# A nanobody against an L7Ae/L30e/S12e/Gadd45 family protein

The surface this nanobody covers combines two helical stretches with nearby loops. It belongs to a ribosomal L7Ae/L30e/S12e/Gadd45 family protein from *Candidatus* Faeciplasma.

Target sequence: MKRNDITGILTICRKSGKLIVGMDEVKNSCRCGKAVGVIVTCDLAKNSRSEISQVCFAEGVQMYVTTLDMEDIGYALGKMYGVMAVTDPGFMNAMKKNLKKAALDSDSLECE

Starting nanobody: EVQLVESGGGLVQAGGSLRLSCVASGIDVEESYLAWYRQPPGNERDWVATILDPSEYNADSVKGRFTVSRDNAKNTLYLQMNSLEPEDTATYYCWDFDNRIWGQGTLVTVSS

A model of the two together, with the target as the first chain:
């Protein structure tokens, strides 16, 4: 009946100022040590996923994939984003049970 | 099976205080991600406060005035509302992120 869905917690994470959105801002948050985890949408283009994955690996930040696509994120947050950083451990912990850790060989990740 | 029942609403003068209760059944509040939301007359539901262990998070509009807490023995989430303003007039709801269940709500009216 219910889908695994982070949009409720993601929305209050954003309202609390604990969600950084957009590729450049997320990469910067990883490099400066603010990001505690990065979330990418299931439909993020391969080149973009590789780009953020490289930064996450270099900076020791765990990357997660949501089953939500960019359109779902757009509906929840008011603008479409494929890449987001969580800067608060409480919000990250609350969301990660509904997320998949990114795998290096997962070119065929499916949106549900 | 899962139910959330809010209570404690009523009519109060501006500057006054109320404590709302959300009694849960079918879940343990200790193991759950619960939040308070409110719906002002003629408006959409808006987030108020949540606990994400070990921290409490509040919307800017209620920061410093509202405190969320739990009593695990009574399986109850509380919202302590101080320094109430007429703009706090709303139906207050308890929300379970995991099960995506609302309570029935409790009406708070703040008069000048």
């Amino acid at each position: 009946m219910k889908r695994n869905d982070i949009t409720g917690i993601l929305t209050i994470c954003r309202k609390s100022g604990k969600l950084i959105v957009g590729m450049d801002e997320v990469k910067n948050s990883c490099r400066c040590g603010k990001a505690v985890g990065v979330i990418v949408t299931c439909d993020l283009a391969k080149n973009s996923r590789s780009e953020i994955s490289q930064v996450c690996f270099a900076e020791g930040v765990q990357m997660y994939v949501t089953t939500l696509d960019m359109e779902d994120i757009g509906y929840a947050l008011g603008k479409m984003y494929g890449v987001m950083a969580v800067t608060d451990p409480g919000f990250m912990n609350a969301m990660k049970k509904n997320l998949k850790k990114a795998a290096l060989d997962s070119d065929s990740l499916e949106c549900e | 099976e899962v139910q959330l029942v809010e209570s404690g609403g009523g009519l109060v003068q501006a500057g006054g205080s109320l404590r709302l209760s959300c009694v849960a059944s079918g879940i343990d509040v200790e193991e759950s991600y619960l939040a308070w939301y409110r719906q002002p007359p003629g408006n959409e539901r808006d987030w108020v406060a949540t606990i994400l262990d070990p921290s409490e998070y509040n919307a800017d509009s209620v920061k410093g005035r509202f405190t969320v807490s739990r009593d695990n023995a009574k399986n109850t989430l509380y919202l302590q509302m101080n320094s109430l303003e007429p703009e706090d007039t709303a139906t207050y709801y308890c929300w379970d992120f995991d099960n995506r269940i609302w309570g029935q709500g409790t009406l708070v009216t703040v008069s000048s």

All structures, and every rise or fall in binding, are computed rather than measured. Each candidate is made from, and compared with, the baseline: the best design so far. Substitutions are always in the binder, and numbering runs sequentially along each chain instead of following an antibody scheme.

## The helical face

In the starting binder, CDR1 Tyr33 rests on target Ala94 and Lys97, and CDR3 Phe97 on target Gly8, Ile9 and Ile12. What do Y33F and F97N do?

Prediction: Computed binding goes up, and this becomes the baseline. Phe33 contacts target Ile9, Ile12, Phe91 and Ala94, while Asn97 keeps only Ile9. Binder Tyr37, Trp47 and Tyr57 gain contacts with target Ile12, Ser16 and Lys18, respectively. Losing the hydroxyl may let ring 33 settle onto hydrophobic surface vacated by Phe97, though neither substitution is tested alone.

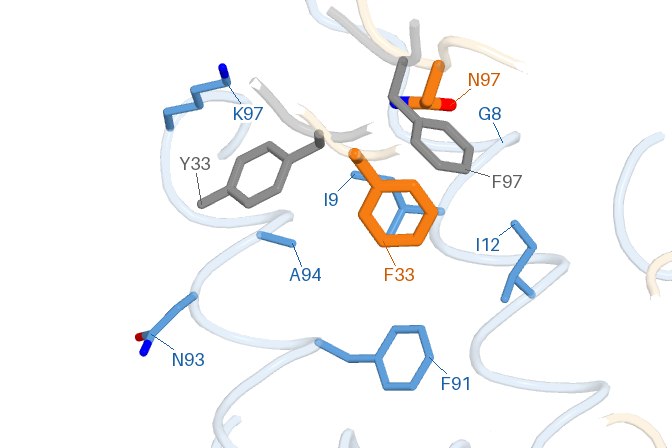
Y33F and F97N near target Ile9, Ile12, Phe91 and Ala94, with old side chains gray, new ones orange and target residues blue. Throughout, dashed lines are the polar contacts of just the one model drawn; some don't hold up in repeat predictions, and the text doesn't count them.

Binder Ala35 and Thr50 graze target Ile12, and Thr50 also grazes Phe91. How do A35S and T50Y fare?

Prediction: The candidate underperforms badly in silico. No reliable pose emerges, so crowding by the tyrosine is only a guess.

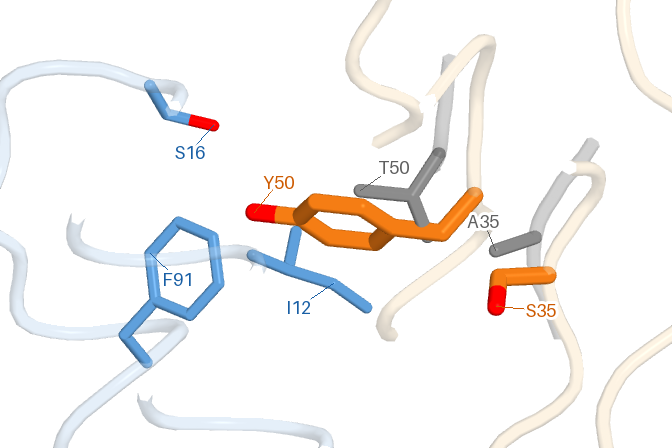
A35S and T50Y beside target Ile12, Ser16 and Phe91.

Binder Phe33 spans both helices, and Arg100 forms a salt bridge with target Asp5. What follows from F33L and R100S?

Prediction: Computed binding goes down. Leu33 retains only target Ile9, and the salt bridge disappears. Binder Leu52 leaves target Gly90, and Asn97 trades packing on target Ile9 for a hydrogen bond to its backbone. Leucine may be too small to replace the ring.

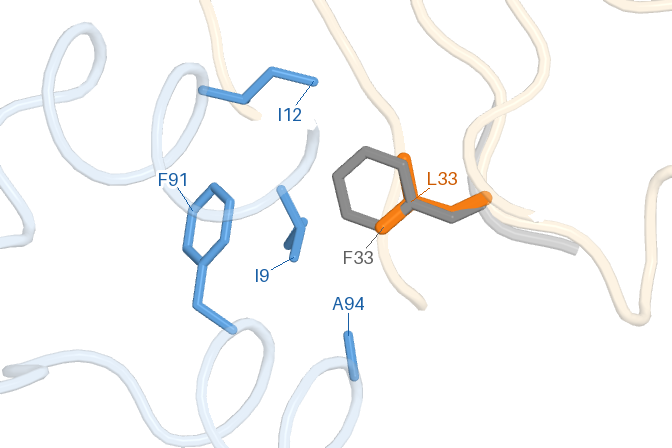
F33L with target Ile9, Ile12, Phe91 and Ala94.

## The CDR2 side and its neighbors

Binder Leu52 lies against target Gly90 and Phe91, and Asn97 against target Ile9. What about L52H with N97K?

Prediction: The pair is predicted to destabilize the complex severely. The pose is too uncertain to read, but histidine and lysine plausibly suit these nonpolar partners poorly.

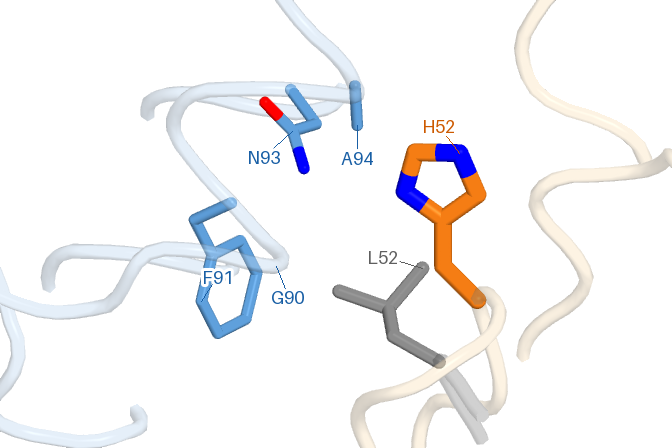
L52H, laid onto the earlier design's pose, near target Gly90 and Phe91.

Again, binder Leu52 meets target Gly90 and Phe91, and Arg100 pairs with target Asp5. Where do L52I and R100D lead?

Prediction: Predicted affinity increases, and both substitutions join the baseline. Ile52 keeps the same partners, while Asp100 gives up the bridge and just brushes target Arg3. The contacts leave the gain unexplained, although isoleucine may fit better, or an acid may suit the target's nearby basic residues.

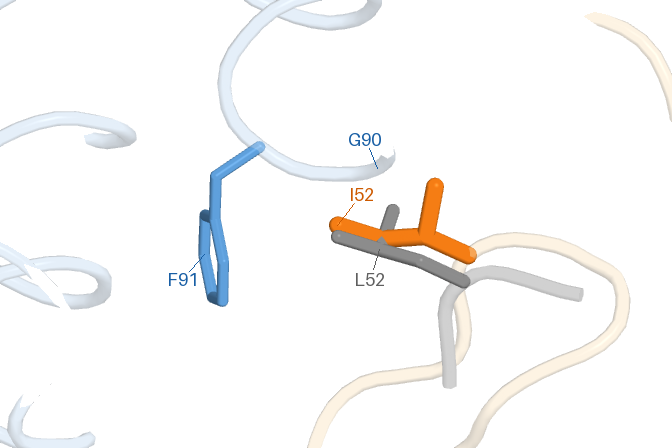
L52I against target Gly90 and Phe91.

Binder Phe33 covers target Ile9, Ile12, Phe91 and Ala94, while Thr50 skims Ile12. How do F33M and T50V compare?

Prediction: This candidate underperforms in silico. Met33 holds only target Ile9, and Val50 still only skims Ile12. A flexible chain probably fills the patch less well than a flat ring.

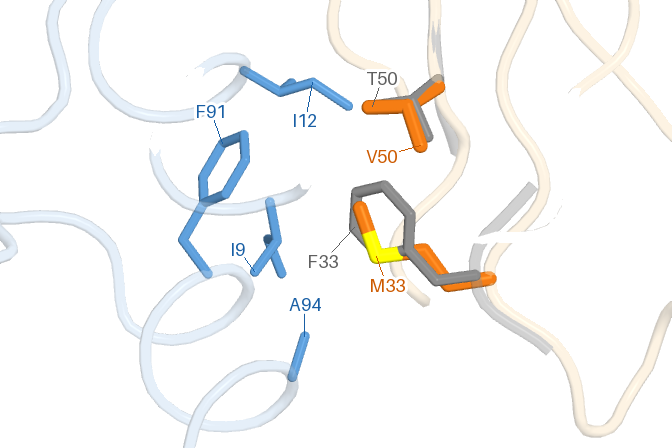
F33M and T50V among target Ile9, Ile12, Phe91 and Ala94.

Binder Glu31 has no lasting partner, and Ala35 just reaches target Ile12. What happens with E31D and A35F?

Prediction: Computed binding goes down steeply. There is no dependable pose to explain why, but position 35 may lack room for a ring.

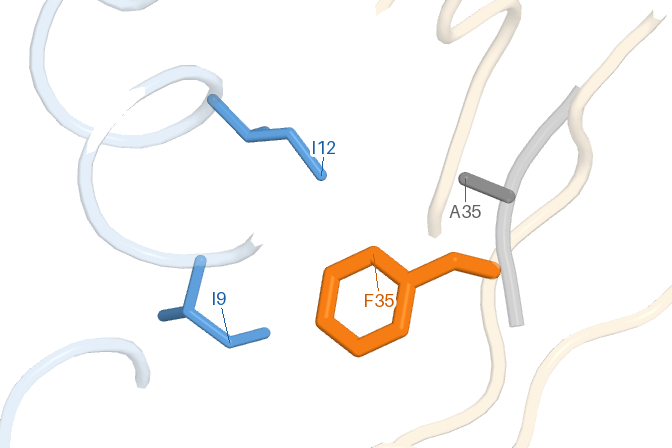
A35F beside target Ile9 and Ile12.

Binder Tyr57 hydrogen-bonds to target Asp88 and leans on it and Phe91, whereas Glu31 sits free. What do E31F and Y57F bring?

Prediction: Predicted affinity decreases. Phe57 contacts target Ser16, Lys18 and Phe91 but leaves Asp88, and Phe31 merely grazes target Lys97. Binder Asp46 also loses its salt bridge to target Lys15. The missing polar links probably outweigh the new packing.

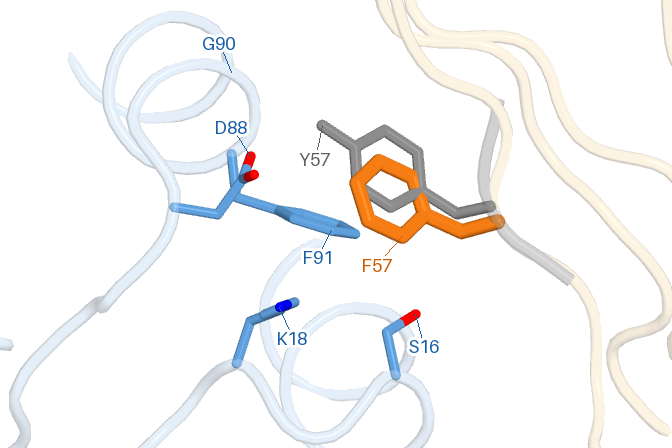
Y57F with target Ser16, Lys18, Asp88 and Phe91.

Binder Ile52 sits on target Gly90 and Phe91, and Asn99 hydrogen-bonds to the backbone of target Met1. What is the effect of I52Q and N99L?

Prediction: They are predicted to destabilize the complex greatly. Gln52 replaces packing with a hydrogen bond to the backbone of target Gly90, and Leu99 only brushes target Lys2. Binder Asp98 gains a salt bridge to target Lys97 as Asp46 loses its own. The new bonds apparently cannot repay these losses.

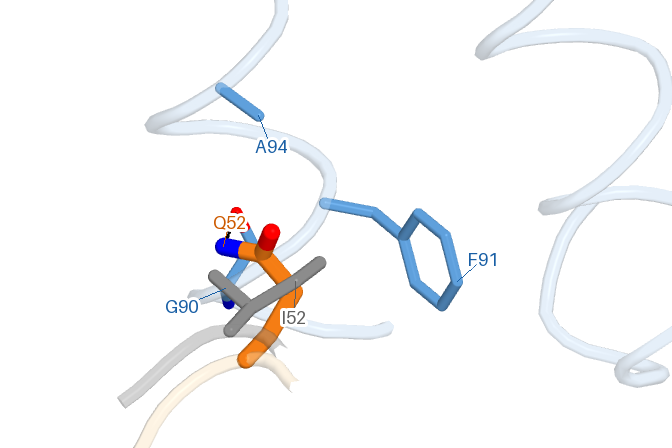
I52Q near target Gly90, Phe91 and Ala94.

## CDR3, the target's N-terminus and the adjoining helices

Binder Asn97 hydrogen-bonds to target Arg3 and touches Ile9, while Asp100 grazes Arg3. How do N97D and D100Y perform?

Prediction: Computed binding goes down. Asp97 now rests on target Gly8, and Tyr100 hydrogen-bonds to target Asp5. Binder Phe33, Tyr37 and Trp95 lose target Phe91, Ile12 and Gly8, respectively, suggesting that changes in this loop can loosen the core.

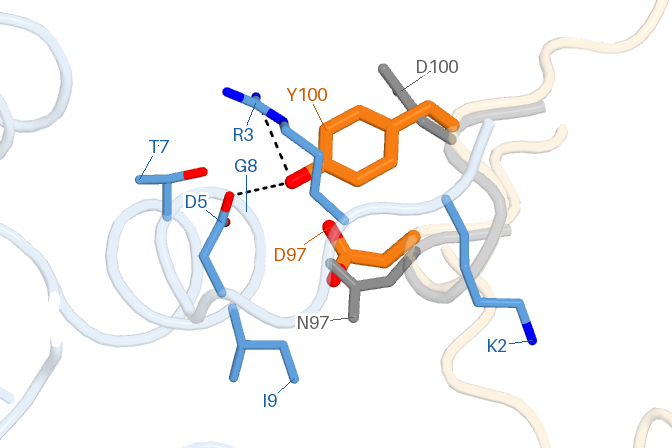
N97D and D100Y near target Arg3, Asp5, Gly8 and Ile9.

With binder Phe33 across the helices and Asn99 bonded to target Met1, what comes of F33R and N99Y?

Prediction: Predicted affinity decreases sharply. The pose shifts, and binder Tyr37 loses target Ile12. Arg33 touches target Ile9 and hydrogen-bonds to the Ala94 backbone, while Tyr99 lies on target Met1 and Lys2. A charge on the hydrophobic patch is a likely cost.

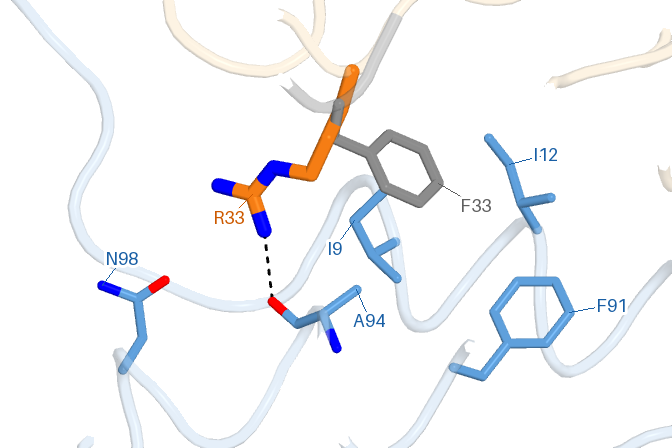
F33R among target Ile9, Ile12, Phe91 and Ala94.

Binder Pro54 makes no persistent contact, and Asn99 holds the backbone of target Met1. What about P54D with N99D?

Prediction: Computed binding is about level, and the baseline stays. Asp54 remains unpartnered, while Asp99 forms a salt bridge with target Lys2, perhaps an even trade for the hydrogen bond.

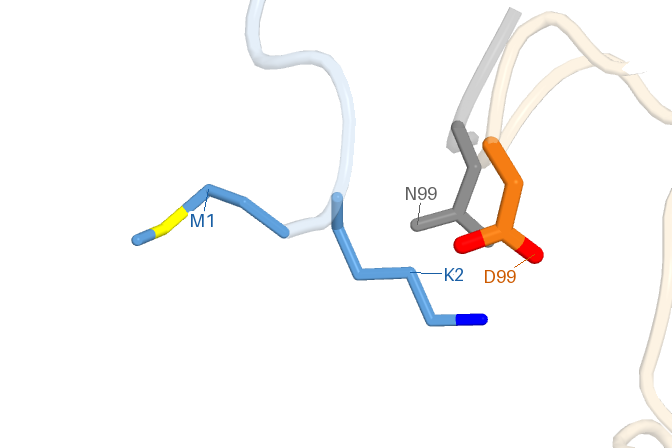
N99D beside target Met1 and Lys2.

Binder Ile52 covers target Gly90 and Phe91, and Asn99 reaches target Met1. Where do I52T and N99G take the design?

Prediction: It underperforms in silico. Thr52 keeps both partners and adds a hydrogen bond to target Asp88, while binder Thr50 and Tyr57 gain packing on target Ile12 and Ser16. However, Gly99 has no stable contact and binder Asp46 loses its bridge. Those losses, or threonine's polarity, may outweigh the additions.

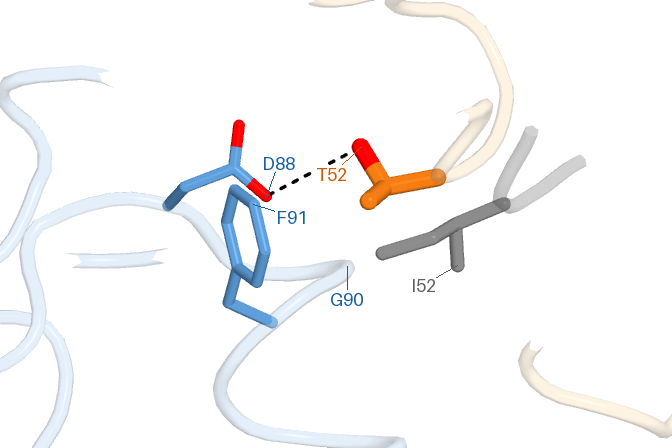
I52T with target Asp88, Gly90 and Phe91.

Binder Trp95 presses on target Gly8 and Ile12, and Asn97 engages target Arg3 and Ile9. What do W95K and N97S do?

Prediction: A large decrease in predicted affinity follows. Lys95 finds no steady partner, Ser97 only skims the helix, and binder Tyr37 loses target Ile12. Removing tryptophan's broad nonpolar face probably contributes.

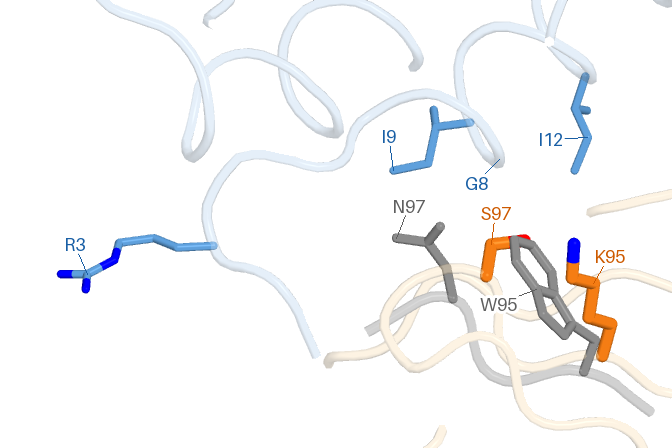
W95K and N97S near target Arg3, Gly8, Ile9 and Ile12.

Binder Phe33 contacts both helices, and Asp98 shares a backbone-to-backbone hydrogen bond with target Arg3. How do F33P and D98Q fare?

Prediction: The candidate underperforms by a wide margin in silico. Pro33 reaches only target Ile9, and Gln98 lightly touches target Arg3 and Asn4. Proline likely leaves the patch underfilled and may distort CDR1.

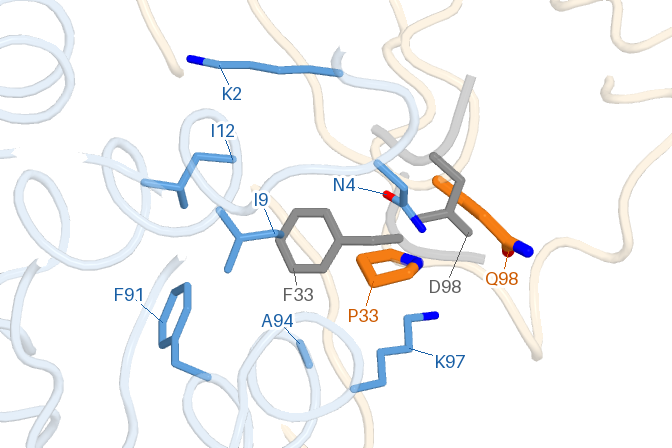
F33P and D98Q with target Asn4, Ile9, Ile12 and Phe91.

Binder Asn58 has no regular partner, while Asp98 bonds through its backbone to target Arg3. What follows from N58Y and D98E?

Prediction: Predicted affinity is essentially unchanged, so the baseline is kept. Tyr58 stays unengaged, and Glu98 forms salt bridges with target Lys2 and Lys97. These may simply offset the lost backbone bond.

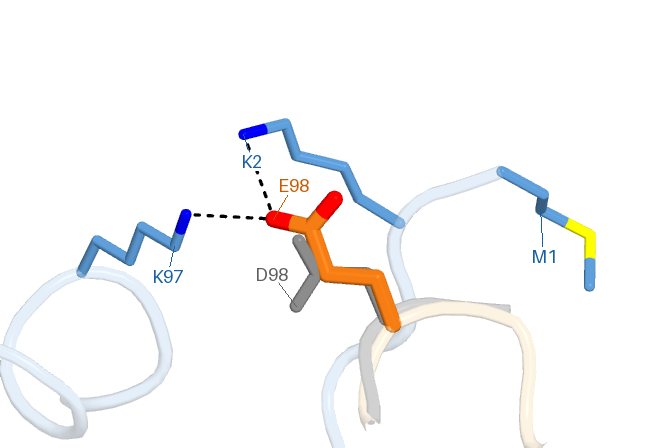
D98E near target Met1, Lys2 and Lys97.

## The whole interface

The best design carries Y33F, L52I, F97N and R100D. It far outperforms the start in silico, with a confidently modelled interface.

Final nanobody: EVQLVESGGGLVQAGGSLRLSCVASGIDVEESFLAWYRQPPGNERDWVATIIDPSEYNADSVKGRFTVSRDNAKNTLYLQMNSLEPEDTATYYCWDNDNDIWGQGTLVTVSS

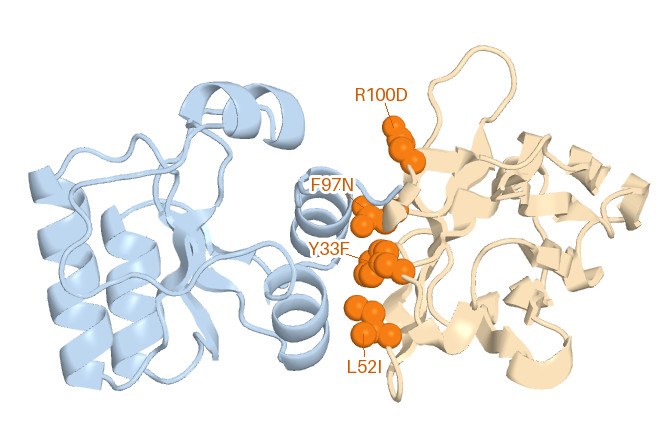
The final complex, with the target pale blue, the binder pale orange and side chains that differ from the start as orange spheres.

What does this target want? Substitutions come in pairs here, so single-position preferences are inferences. The predictions favor covering target Ile9, Ile12, Phe91 and Ala94 with phenylalanine at binder position 33, supported by aromatic Tyr37, Trp47 and Trp95 around target Ile12. At binder position 52, they favor a branched hydrophobe against target Gly90 and Phe91.

Around that core, they favor polar links from binder to target: Asp46 to Lys15, Tyr57 to Asp88, and CDR3 residues 97–99 to the N-terminus, with neutral asparagine at 97. Acidic side chains appear acceptable at binder positions 98–100.

They disfavor replacing the binder's ring at 33 with aliphatic or charged residues, making 52 polar, or placing lysine at 95 or 97. More tentatively, they also disfavor large rings at 35 or 50.